Student: What are we starting from, and how does it sit?

Tutor: The target is an endoribonuclease from Alcaligenaceae: MSAPLTVTLPGAVHSLPFSPALVWGGLVFVSGQVGKHPVSDAFAEDIDAQTRQTLSNIKALLEAAGTSLDKALRMTIYMTDMQNEFAAMNAVFKEFFHGALPARSTVGISHLAKPGLKIEIDLVAYKD

The starting design is a 64-residue minibinder: MTFEESVKEKALSVSRRELEDGSIAFVAEFLDEKNGLIYTYKLIEKLDGTVDVSFVSFRPASDQ

All structures and binding outcomes here are computed predictions, not measurements. The binder's sheet lies against the target's Pro10, its loop from His37 to Val39, and its helix from Gln53 to Ala64. The binder's helix also touches that loop.

Student: What does isoleucine in place of the binder's Val51 do?

Tutor: Computed binding is essentially unchanged. Either side chain, on strand 4, rests against the target's His37 and Pro38, with a backbone hydrogen bond to Gln53. We keep valine.

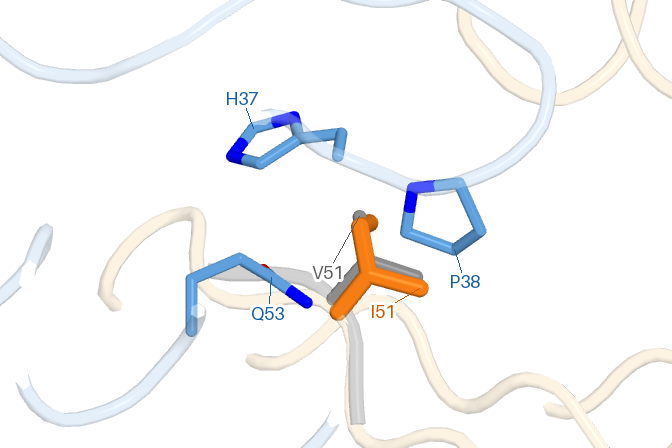
Isoleucine (orange) in place of Val51 (gray), with the target's His37, Pro38 and Gln53 (blue). In every panel, a dashed line is a polar contact in that particular model; some don't hold up in repeat predictions, and the text doesn't count them.

Student: And valine in place of Leu43, on strand 3?

Tutor: That is predicted to weaken binding greatly. Leucine lies against the target's Pro38, whereas valine only grazes Pro10, probably being too short to fill the space.

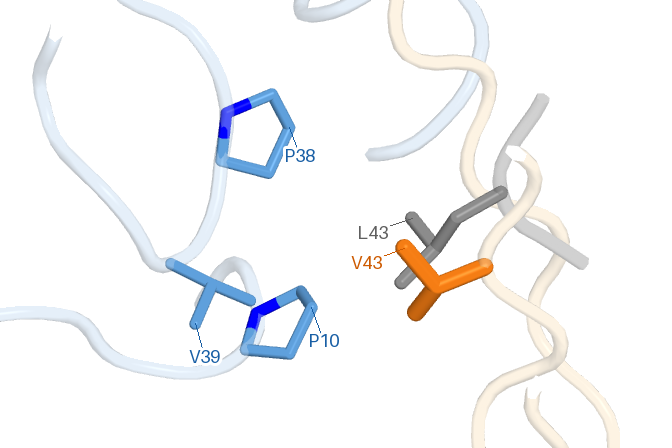
Valine in place of Leu43, near the target's Pro10, Pro38 and Val39.

Student: Tryptophan in place of Tyr41, on the same strand?

Tutor: This candidate is predicted to bind more tightly, and becomes the working design. Tyrosine touches the target's Pro10 and hydrogen-bonds to the backbone of Thr8. Tryptophan gives up that bond but spans Leu9, Pro10, Ala60 and Ala64. Covering this nonpolar patch seems worth the exchange.

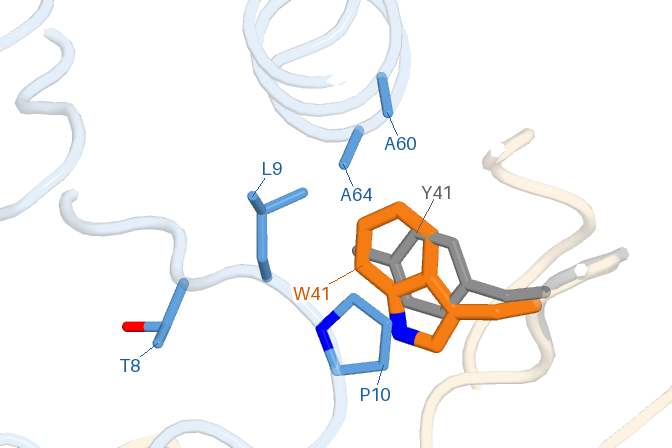
Tryptophan in place of Tyr41, with the target's Thr8, Leu9, Pro10, Ala60 and Ala64.

Student: What about tyrosine in place of Asn35, in a binder loop?

Tutor: Computed binding goes down. Asparagine hydrogen-bonds to the target's Thr6, including its backbone. Tyrosine instead leans on Thr6, Thr8 and His14, which apparently does not compensate, even with new hydrogen bonds from the binder's Asp32.

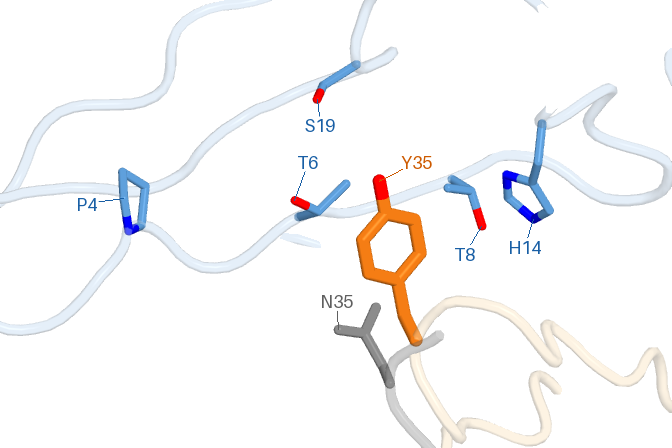
Tyrosine in place of Asn35, near the target's Thr6, Thr8 and His14.

Student: Leucine in place of Val51?

Tutor: It is expected to hurt badly. Its own contacts match valine's, so they don't explain the drop, though the binder's Leu43 loses the target's Pro38. Valine and isoleucine both branch next to the backbone, which suits strands and may matter here.

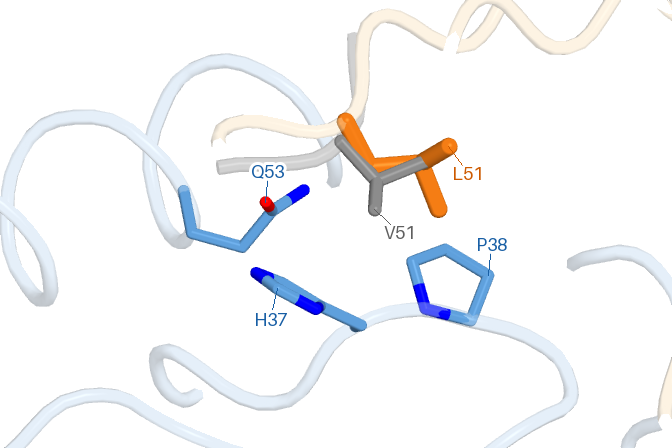
Leucine in place of Val51, with the target's His37, Pro38 and Gln53.

Student: Tyrosine in place of Phe3, on the binder's helix?

Tutor: That is predicted to strengthen binding, so it joins the working design. Phenylalanine only brushes the target's Pro38, Val39 and Ser40. Tyrosine settles against them and hydrogen-bonds to the backbone of Pro38, suggesting that its hydroxyl anchors the ring.

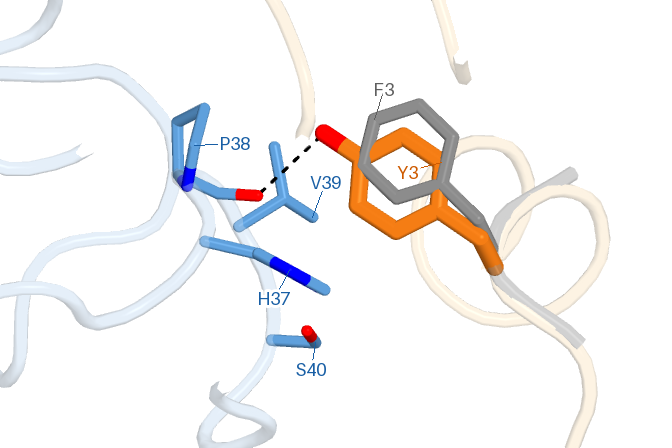
Tyrosine in place of Phe3, beside the target's Pro38, Val39 and Ser40.

Student: And tyrosine in place of Phe55, on strand 4?

Tutor: Computed binding falls sharply. Both rings lie against the target's Glu63 and Ala64, and the added hydroxyl finds no target partner. The binder's Asn35 loses a hydrogen bond to the target's Thr6, but the contacts hardly explain so large a change.

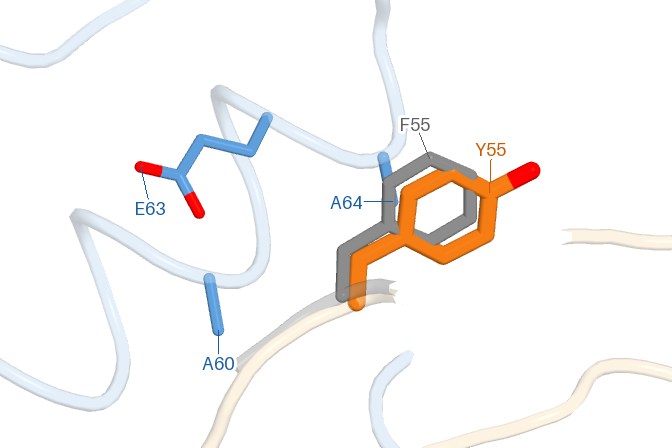
Tyrosine in place of Phe55, near the target's Ala60, Glu63 and Ala64.

Student: Glutamine in place of Lys34, in the loop?

Tutor: Predicted binding stays about level, and lysine remains. It has no lasting contact with the target, and glutamine only skims the target's Thr6.

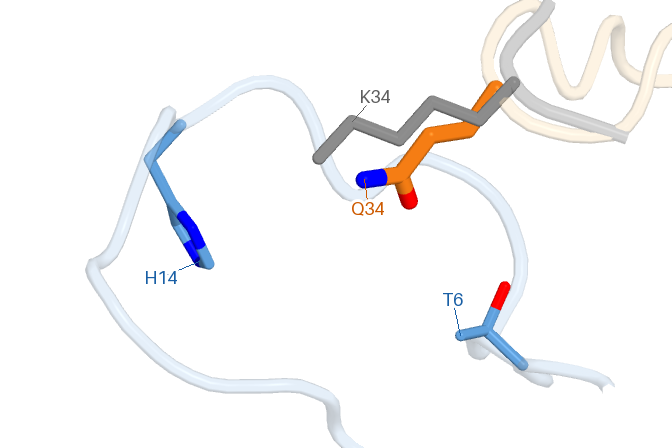
Glutamine in place of Lys34, near the target's Thr6 and His14.

Student: Tryptophan in place of Tyr39, on strand 3?

Tutor: This one is predicted to bind more weakly. Tyrosine lightly touches the target's Val7 and Ala64. Tryptophan sits more firmly on Ala64, but the binder's Val53 loses its backbone hydrogen bond to the target's Ser56. The bulkier ring may nudge the sheet out of position.

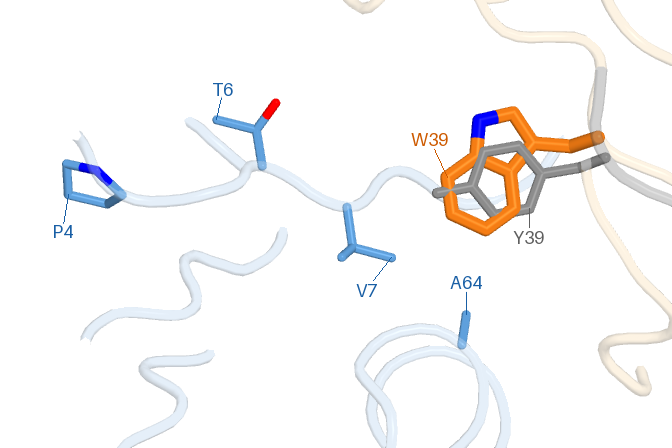
Tryptophan in place of Tyr39, near the target's Val7 and Ala64.

Student: Glutamate in place of Pro60, at the end of strand 4?

Tutor: It is expected to make little difference, so proline stays. Neither residue keeps in contact with the target.

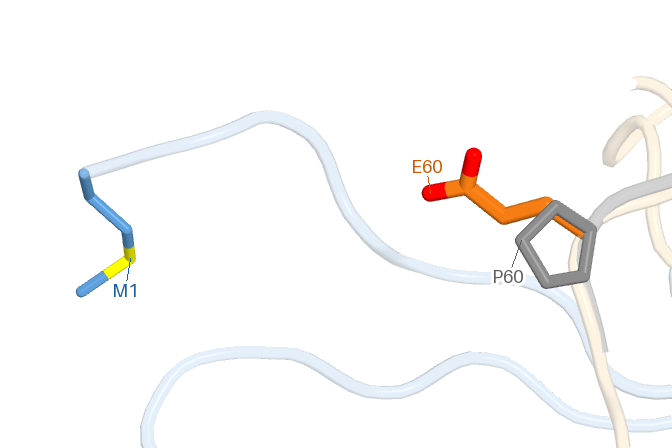
Glutamate in place of Pro60, with the target's Met1.

Student: Tryptophan in place of Leu37, on strand 3?

Tutor: That is predicted to impair binding severely. Leucine has no stable target contact, while tryptophan reaches the target's Pro4. A new contact is no guarantee of improvement, and this one leaves the loss unexplained.

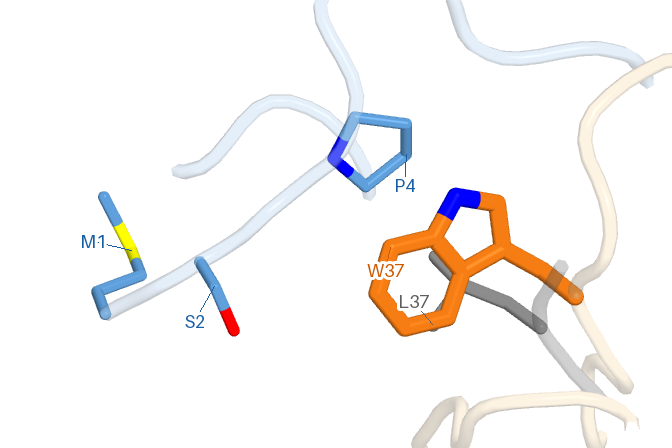
Tryptophan in place of Leu37, near the target's Met1, Ser2 and Pro4.

Student: Methionine in place of Trp41?

Tutor: Computed binding goes down steeply. Methionine keeps the target's Pro10 but loses Leu9, Ala60 and Ala64. As with tyrosine, the smaller side chain seems unable to bridge the patch.

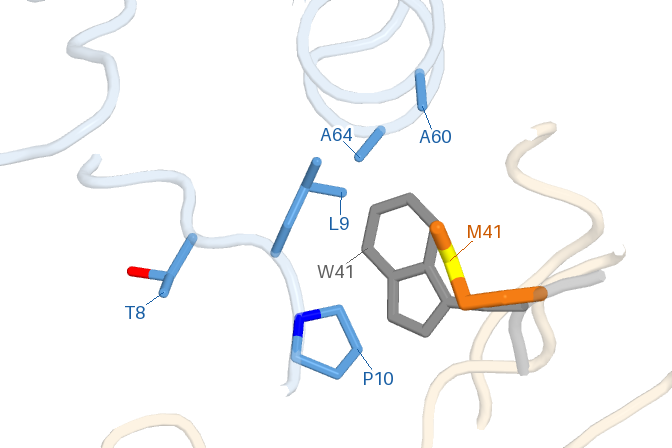
Methionine in place of Trp41, with the target's Leu9, Pro10, Ala60 and Ala64.

Student: Lysine in place of Leu43?

Tutor: The candidate is predicted to bind far more weakly. It has no reliable modelled placement, so its contacts can't be read. Leucine rests on the target's Pro38, and burying a charge on that nonpolar surface is plausibly costly.

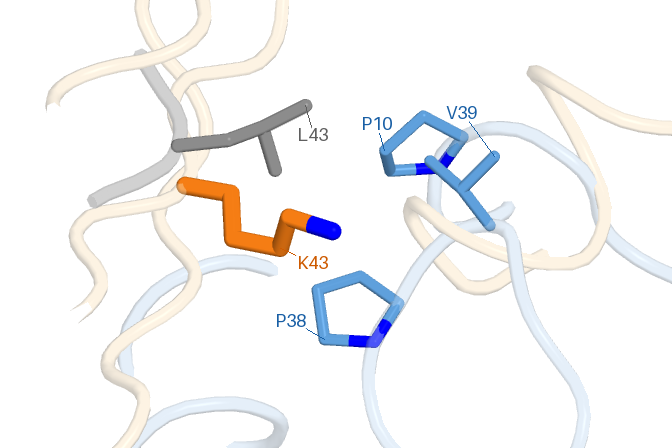
Lysine in place of Leu43, overlaid on the working design's pose, near the target's Pro10, Pro38 and Val39.

Student: Aspartate in place of Asn35?

Tutor: It is expected to hurt. The hydrogen bonds to the target's Thr6 vanish, with nothing in exchange. Asparagine's amide can donate hydrogen bonds, unlike charged aspartate, and may be what both replacements here lack.

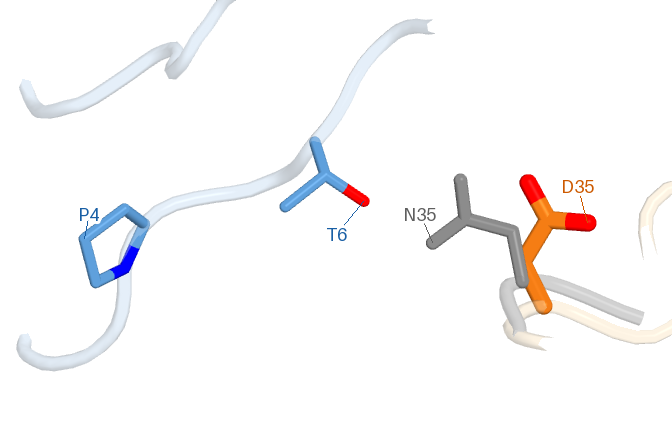
Aspartate in place of Asn35, near the target's Pro4 and Thr6.

Student: What about alanine in place of Ser6, phenylalanine in place of Leu43 and tyrosine in place of Phe55 together?

Tutor: They are predicted to weaken binding greatly. On the helix, alanine rests on the target's Ser40, which serine only grazes. Phenylalanine extends leucine's contact with Pro38 to Pro10 and Val39, while tyrosine keeps Ala64 but loses Glu63. The binder's Tyr3 and Val7 both lose the target's Val39. Tyr55 is already unfavorable alone, so the other replacements can't be judged separately.

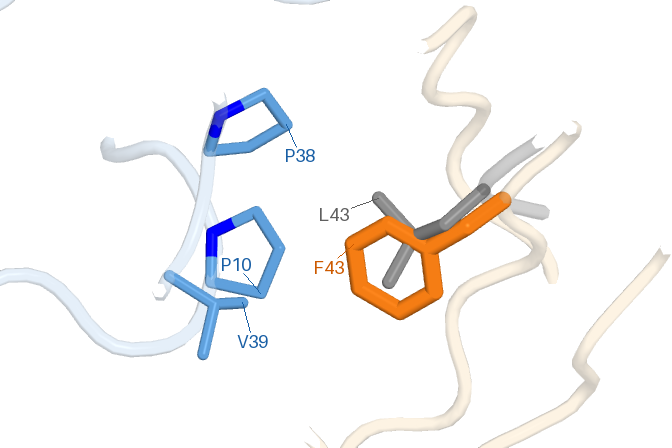
Phenylalanine in place of Leu43, with the target's Pro10, Pro38 and Val39.

Student: And isoleucine in place of Leu37, arginine in place of Phe55 and leucine in place of Phe58?

Tutor: Computed binding goes up, and all three enter the working design. Arginine gives up the ring's contact with the target's Glu63 but stays on Ala64 and hydrogen-bonds to its backbone. Ile37, like the leucine before it, makes no lasting contact, and Leu58 drops phenylalanine's faint touch on Ala64. The binder also shifts, bringing its Asp32 against the target's His14 and breaking Asn35's bond to the target's Thr6 backbone. This candidate alone can't tell us which replacement deserves credit.

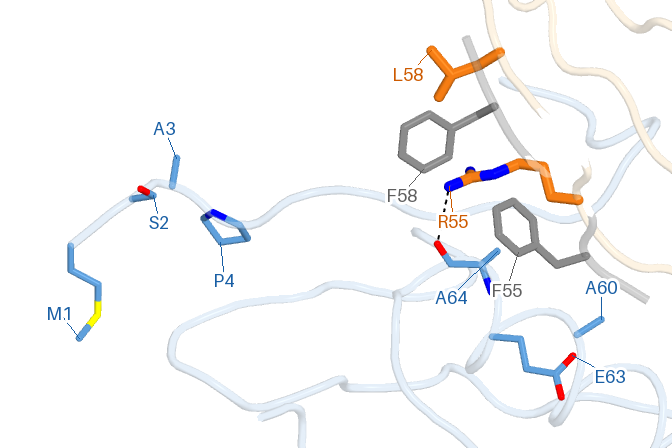
Arginine in place of Phe55 and leucine in place of Phe58, near the target's Pro4, Glu63 and Ala64.

Student: What does phenylalanine in place of Arg55 do?

Tutor: It is predicted to impair binding greatly. The ring regains the target's Glu63, but the hydrogen bond to Ala64's backbone is gone. This isolates arginine as important in the working design, perhaps because its long side chain can donate to an exposed carbonyl at the helix end, a bond tyrosine doesn't make either.

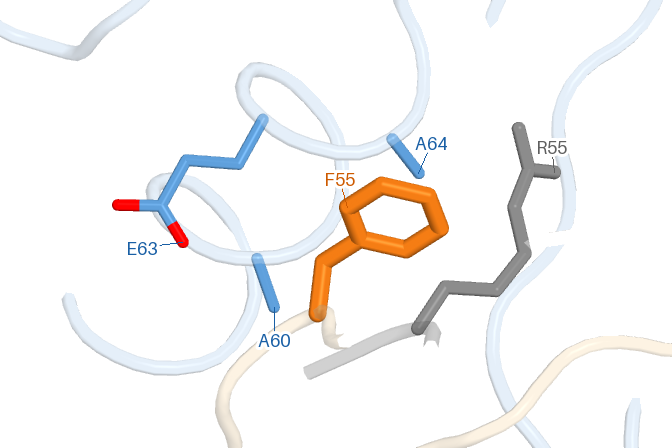
Phenylalanine in place of Arg55, with the target's Ala60, Glu63 and Ala64.

Student: Which design comes out best overall?

Tutor: The one carrying Tyr3, Ile37, Trp41, Arg55 and Leu58. It has a confidently modelled interface and is predicted to bind far more tightly than the start: MTYEESVKEKALSVSRRELEDGSIAFVAEFLDEKNGIIYTWKLIEKLDGTVDVSRVSLRPASDQ

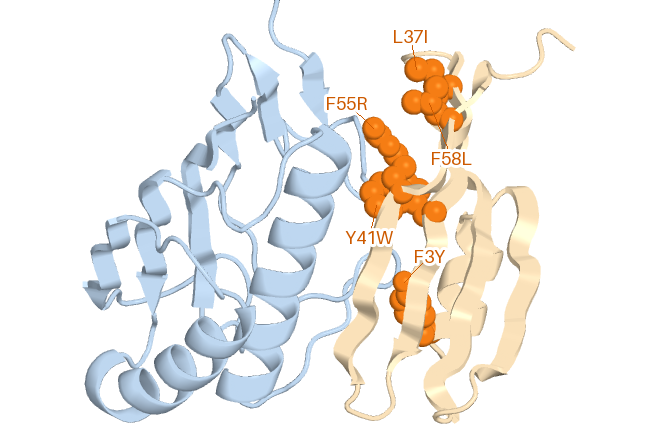
The final complex, with the target pale blue, the binder pale orange and side chains that differ from the start as orange spheres.

Student: So what does this target want from a binder?

Tutor: The predictions favor a nonpolar center with hydrogen bonds to the target's backbone around it. The binder needs broad tryptophan at 41 over the target's Leu9 and Pro10, leucine at 43 near the target's prolines, and valine or isoleucine at 51 against His37 and Pro38. The binder's Phe30 and Val53 complete that packing. At the edges, its Tyr3, Lys10 and Arg55 bond to the backbone of the target's Pro38, Val39 and Ala64, respectively.

On the binder, the predictions argue against smaller side chains at 41, valine or lysine at 43, leucine at 51, phenylalanine or tyrosine at 55, and tryptophan at 37 or 39. They also prefer asparagine at 35 to tyrosine or aspartate, though its bonds do not persist in the final pose.